# Mutating a minibinder against a bacterial MPN domain-containing protein

Target, a bacterial MPN domain-containing protein: MAIIRMKYTLLDEIARYATGHLPEEACGLIAGSEDENGRLIEKVYYLTNVDHAEDHFTLDPKEQLSAIKDMRANGLKPLGNWHSHPSSPSRPSQEDIKLAFDSNASYMIISFMAENPVLNSFHIENGQVEKEDLRIYSDEYYF

Starting minibinder: GAEEDERRRQAAIREAERLIAFGLAIAQTEHDRRTLRSYRDILSQIDGIRSYELELLFSLLKLFVLGVMEAAIAAAQ

All structures and effects on binding here are a prediction model's plausible guesses, and none has been measured.

## 1. L60N

Problem: What happens when binder L60, in helix 3, becomes asparagine?

Solution: L60N is predicted to improve binding greatly. Leucine rests against target L59 and Q64, whereas asparagine keeps the Q64 contact and hydrogen bonds to both target Q64 and N81. An amide probably suits these polar neighbors better than a hydrocarbon does. This mutant becomes the working design.

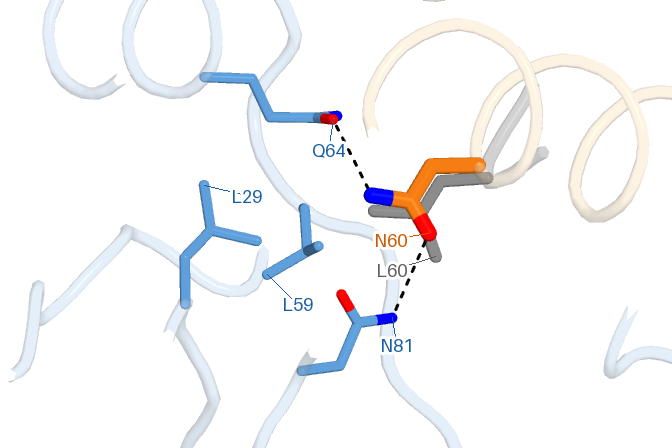
L60N near target L29, L59, Q64 and N81, with the old side chain gray, the new one orange and target residues blue. Dashes in these pictures mark polar contacts in a single prediction; the text follows the consensus of the predictions, so the two can differ.

## 2. G48N+L66P

Problem: How does the binder fare with asparagine in a loop and proline in helix 3?

Solution: G48N+L66P is computed to be highly unfavorable. Beforehand, binder G48 hydrogen bonds through its backbone to target R72, and binder L66 touches target K98, L99 and F101. The mutant cannot be placed reliably on the target. Proline may disrupt the helix, or losing glycine may strain the loop.

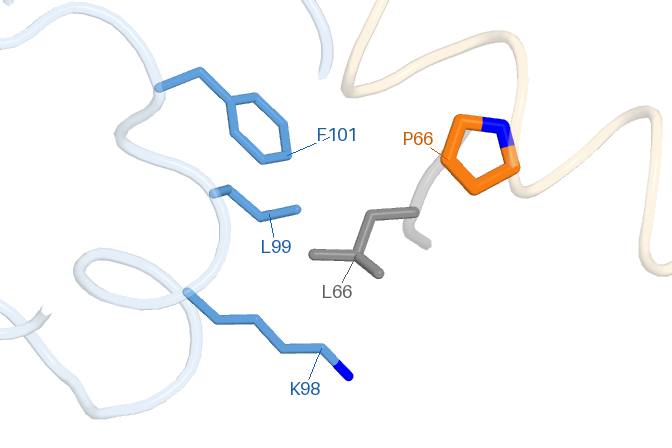
L66P with target K98, L99 and F101.

## 3. F64T

Problem: What follows from trading the ring of binder F64, in helix 3, for threonine?

Solution: F64T leaves predicted binding about the same. Contact with target T58 dwindles, while binder S59 gains a hydrogen bond to the backbone of target D102. The ring appears dispensable, but the working design stays as it is.

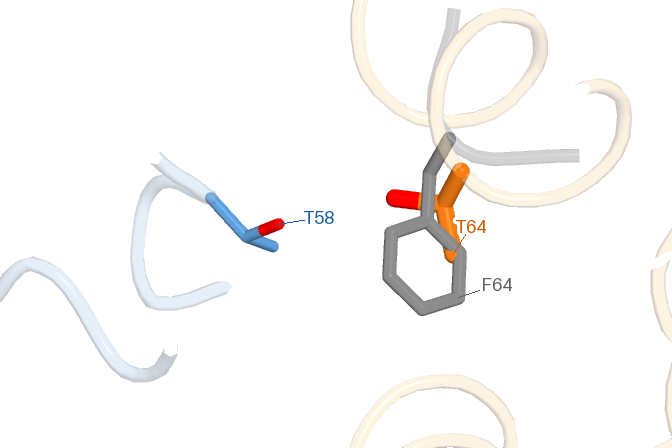
F64T beside target T58.

## 4. E53D+L57I

Problem: What do two conservative mutations in binder helix 3 do together?

Solution: E53D+L57I is predicted to impair binding. Binder D53 keeps the salt bridge to target R72, and binder I57 adds target L65 to its contacts with Q64 and I68. Despite gains elsewhere, binder I49 loses target I68 and R72, and binder I42 loses target P61. The shorter acid or the altered branching may unsettle the surrounding packing.

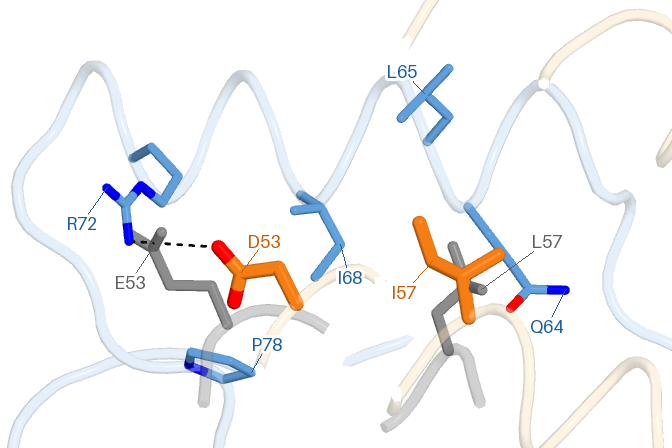
E53D+L57I among target Q64, L65, I68, R72 and P78.

## 5. I49L+L56F+S59K

Problem: Suppose a loop isoleucine becomes leucine, while binder helix 3 gains a ring and a positive charge. What happens?

Solution: I49L+L56F+S59K is predicted to bind more tightly. Binder F56 keeps leucine's contacts with target L29 and G80 and also reaches I68 and P78. Binder K59 forms a salt bridge with target D102, which serine only touches. Binder L49 retains target I68 and K69 but loses R72, and binder N60 loses its bond to target N81. Fuller packing and charge pairing plausibly outweigh the losses, though no mutation is tested alone. All three join the working design.

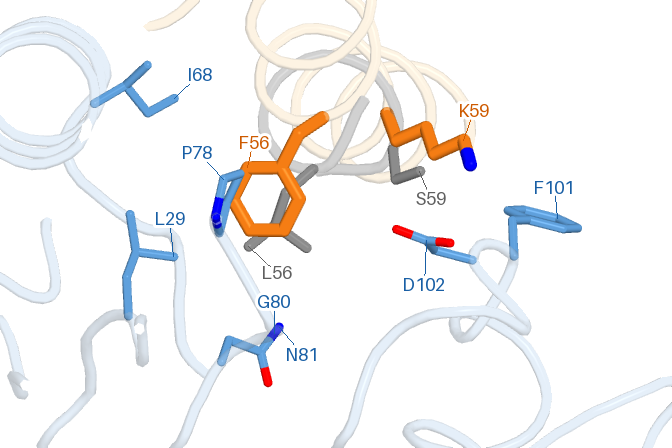
L56F+S59K with target L29, I68, P78, G80 and D102.

## 6. S38L+Q45S+I46V

Problem: What comes of changing two residues in binder helix 2 and one in the following loop?

Solution: S38L+Q45S+I46V is predicted to diminish binding sharply. Binder L38 touches target K62 as well as serine's partner, P61. Binder S45 preserves the backbone hydrogen bond to target K69 but loses glutamine's packing against L65, which binder residue 46 only grazes in either form. That lost packing may matter, but the contacts do not fully explain so large a drop.

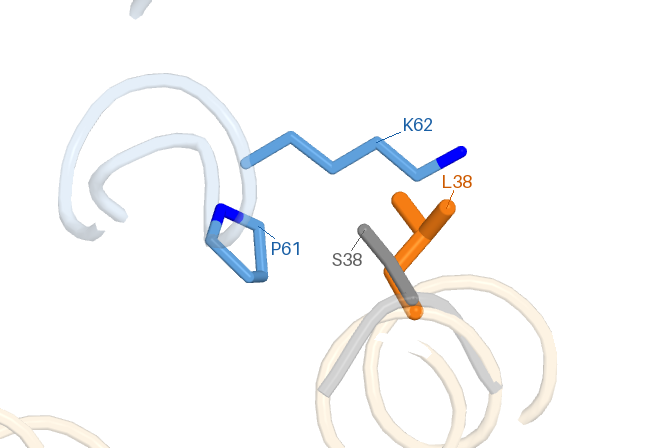
S38L beside target P61 and K62.

## 7. S38Q+L66F

Problem: How about glutamine at binder position 38, with phenylalanine at 66?

Solution: S38Q+L66F is computed to be roughly neutral. Like serine, binder Q38 lies against target P61, while binder F66 adds target L99 to the existing F101 contact. Target R72 switches its hydrogen bond from binder G48 to Y52. These changes bring no clear benefit, and neither mutation is kept.

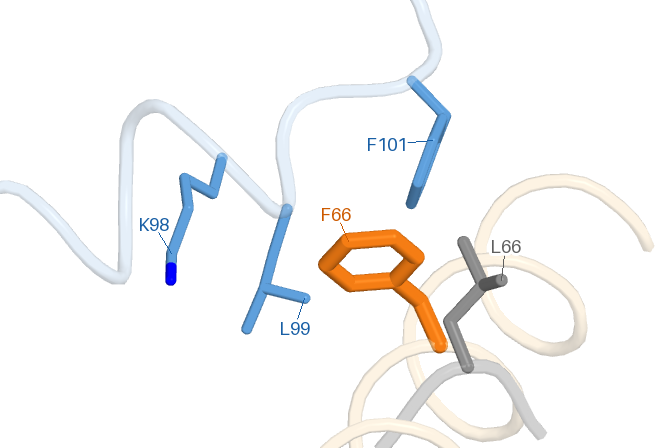
L66F near target K98, L99 and F101.

## 8. I46L+L66H

Problem: What if binder position 66 takes histidine, and loop position 46 leucine?

Solution: I46L+L66H is predicted to boost binding. Binder H66 meets target L99 in place of F101, while binder L46, like isoleucine, scarcely reaches target L65. Binder L49 and Y52 gain contacts with target R72, and binder E53 with target P78. The neutral mutant 7 shares several of these shifts, so the cause remains uncertain. Both mutations enter the working design.

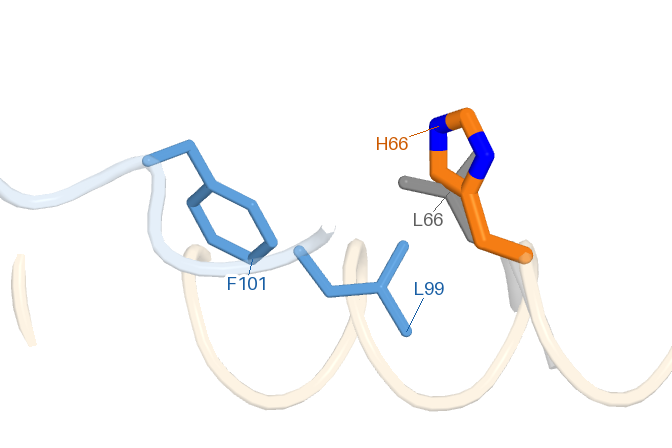
L66H with target L99 and F101.

## 9. I42A

Problem: What is the effect of trimming binder I42, in helix 2, to alanine?

Solution: I42A is predicted to bind more weakly. Isoleucine nestles against target K62 and L65, whereas alanine only brushes L65. The neighboring salt bridge from binder D41 to target K62 also disappears. A methyl group seems too small to cover this surface.

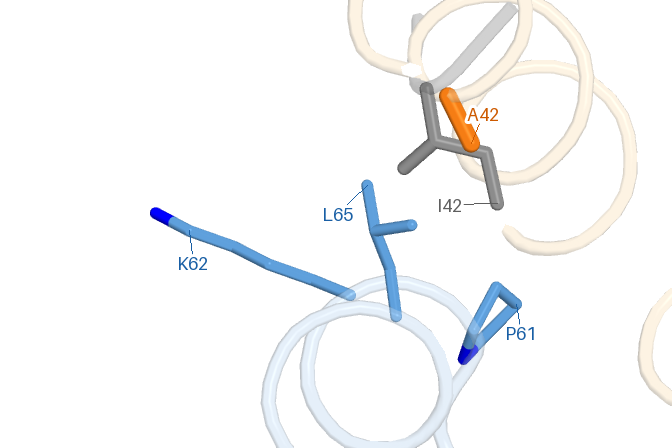
I42A facing target P61, K62 and L65.

## 10. S38M+Y39F

Problem: In binder helix 2, what if S38 becomes methionine and Y39 loses its hydroxyl?

Solution: S38M+Y39F is predicted to impair binding severely. Both positions still touch target P61, and binder F39 reaches target T58, but tyrosine's hydrogen bond to target Q64 is gone. Binder H31 also loses its packing against target V50 and its bond to D51, and binder T35 leaves target P61. The hydroxyl may help position the helix, although methionine could share the blame.

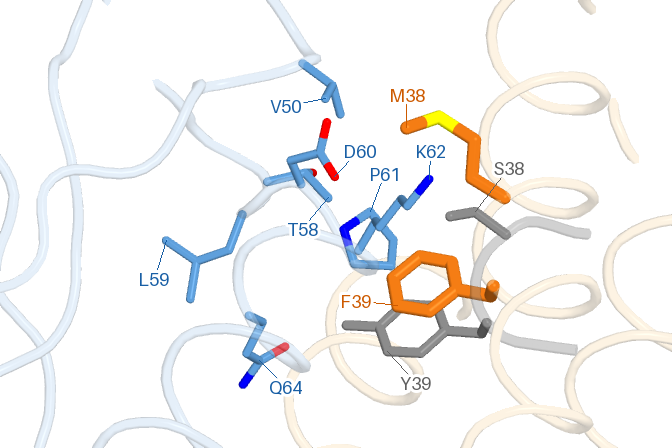
S38M+Y39F with target V50, T58, P61 and Q64.

## 11. F64Y+E70Q

Problem: How does binder helix 3 respond to gaining a hydroxyl and losing a negative charge?

Solution: F64Y+E70Q is predicted to bind about as well as the working design. Binder Y64 touches target T58, as phenylalanine does. Binder Q70 gives up a salt bridge with target K98 but also removes a like charge near target E95, so the two effects may cancel. Neither mutation is carried forward.

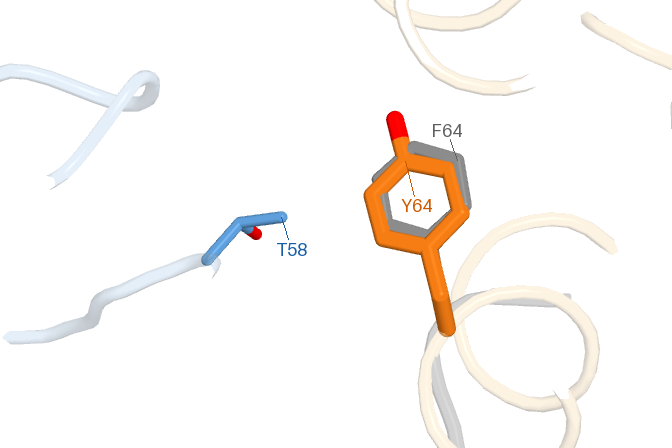
F64Y beside target T58.

## 12. Y39V

Problem: What does valine do in place of binder Y39?

Solution: Y39V is computed to be strongly unfavorable. Valine maintains contact with target P61 but cannot hydrogen bond to target Q64. This single mutation isolates the tyrosine, whose reach and polar tip probably account for its value.

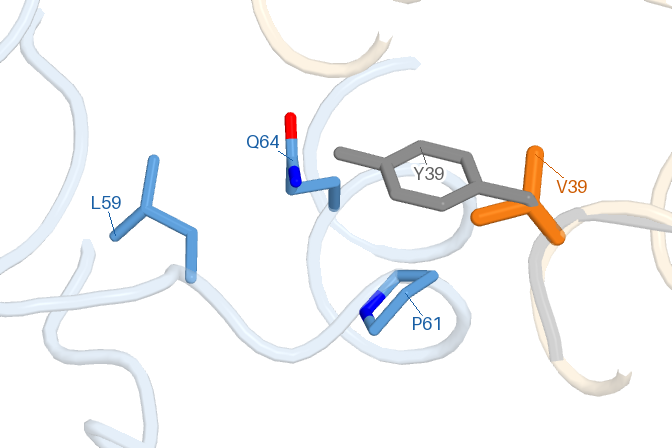
Y39V near target L59, P61 and Q64.

## 13. S38T+Q45F+R50I

Problem: What happens with threonine and phenylalanine in binder helix 2, plus isoleucine in the loop?

Solution: S38T+Q45F+R50I is predicted to diminish binding greatly. In the working design, S38 touches target P61, Q45 engages target L65 and K69, and R50 lies against target R72 despite their like charges. The mutant has no dependable bound arrangement, so its contacts cannot reveal which mutation is responsible.

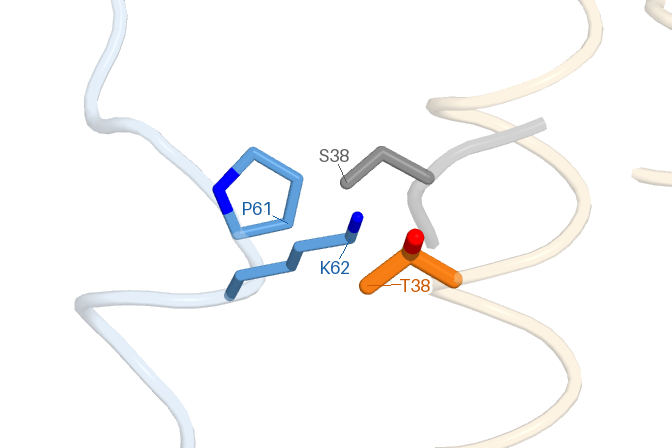
S38T with target P61 and K62.

## 14. Y39Q+D41N+F64L

Problem: How do two amides in binder helix 2 fare alongside leucine at position 64?

Solution: Y39Q+D41N+F64L is predicted to bind far more weakly. Binder Q39 touches target P61 but, although polar, does not reproduce the bond to Q64. Binder N41 forfeits the salt bridge to target K62, and binder L64 hardly reaches target T58. Given the separate Y39V and F64T results, losing tyrosine is a likelier cause than losing phenylalanine. The share due to D41N is unknown.

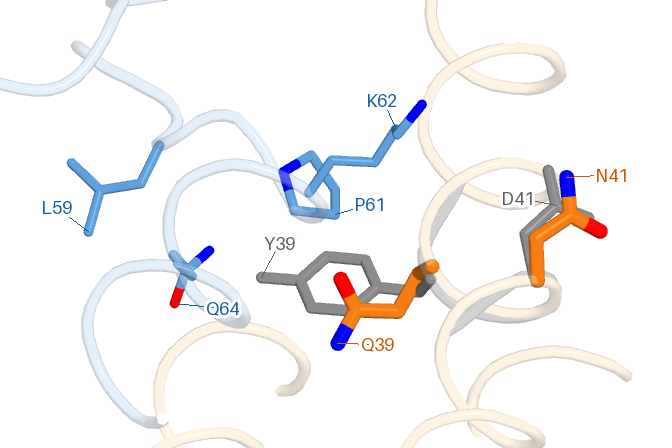
Y39Q+D41N facing target L59, P61, K62 and Q64.

## 15. I42W

Problem: What if binder I42 grows into tryptophan?

Solution: I42W is computed to be very unfavorable. The indole touches target P61, Q64 and L65 and hydrogen bonds to the P61 backbone. However, target K62 loses both its packing at this position and its salt bridge with binder D41. Links from binder L49 to target K69 and from binder Y52 to target R72 also vanish. The bulky ring apparently makes its contacts at the expense of others.

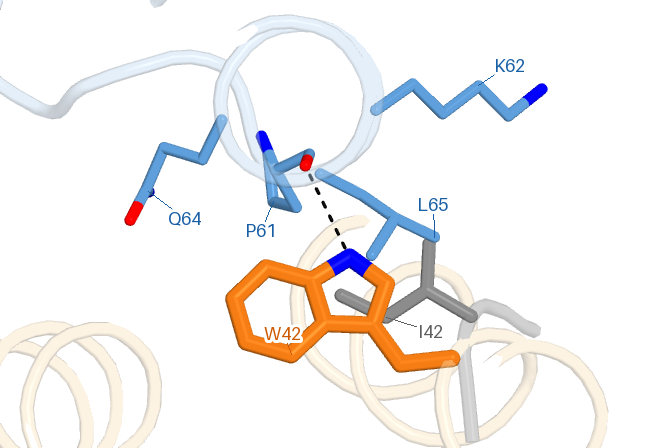
I42W among target P61, K62, Q64 and L65.

## 16. L63G

Problem: What results from removing the side chain of binder L63, in helix 3?

Solution: L63G is predicted to improve binding. Leucine sits against target L99 and F101, which glycine only skims. Packing is also lost between binder R50 and target R72, and between binder N60 and target Q64. The contacts do not explain the gain, and glycine ordinarily destabilizes a helix. The mutation joins the working design.

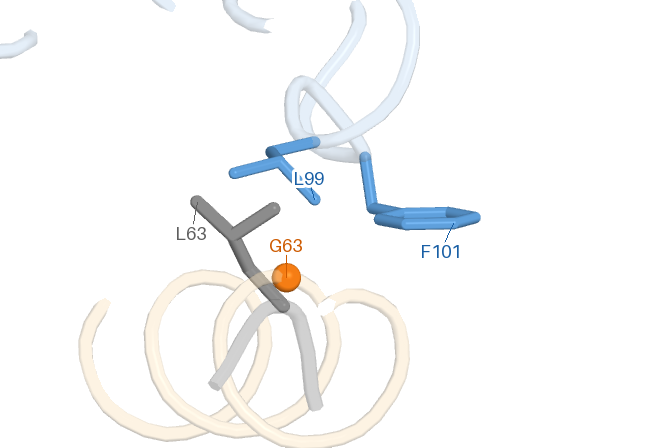
L63G beside target L99 and F101.

## The resulting design and what the target wants

The best design overall is mutant 16, which carries I46L+I49L+L56F+S59K+N60 from L60N, together with L63G+L66H. It is predicted to bind far more tightly than the start, with a confidently modelled interface.

Its sequence: GAEEDERRRQAAIREAERLIAFGLAIAQTEHDRRTLRSYRDILSQLDGLRSYELEFLFKNLKGFVHGVMEAAIAAAQ

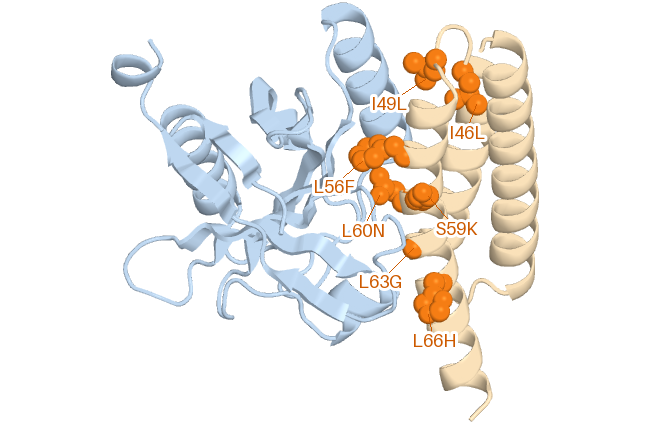
The whole final complex, with the target pale blue, the binder pale orange and side chains that differ from the start as orange spheres.

In binder helix 2, the predictions favor tyrosine at 39, touching target P61 and hydrogen bonding to Q64. At 42 they favor a medium-sized hydrophobic residue against target K62 and L65, with isoleucine outperforming both alanine and tryptophan. The best design also retains H31 at target V50 and D51, D41 at target K62, and Q45 at target L65 and K69, though none is tested alone.

In binder helix 3, the predictions most clearly favor asparagine at 60, facing target Q64. As a group, they favor binder F56 in the patch formed by target L29, I68 and P78, binder K59 opposite target D102, and L49 in the binder loop. Binder E53 maintains a salt bridge to target R72. Binder G63 and the L46 and H66 pair are favored for unclear reasons, while position 64 appears tolerant.

The predictions argue against replacing binder Y39, greatly resizing I42 and, less certainly, putting proline in helix 3. They favor matching each side chain to the polarity and space the target offers while preserving the interactions around target P61, K62 and Q64.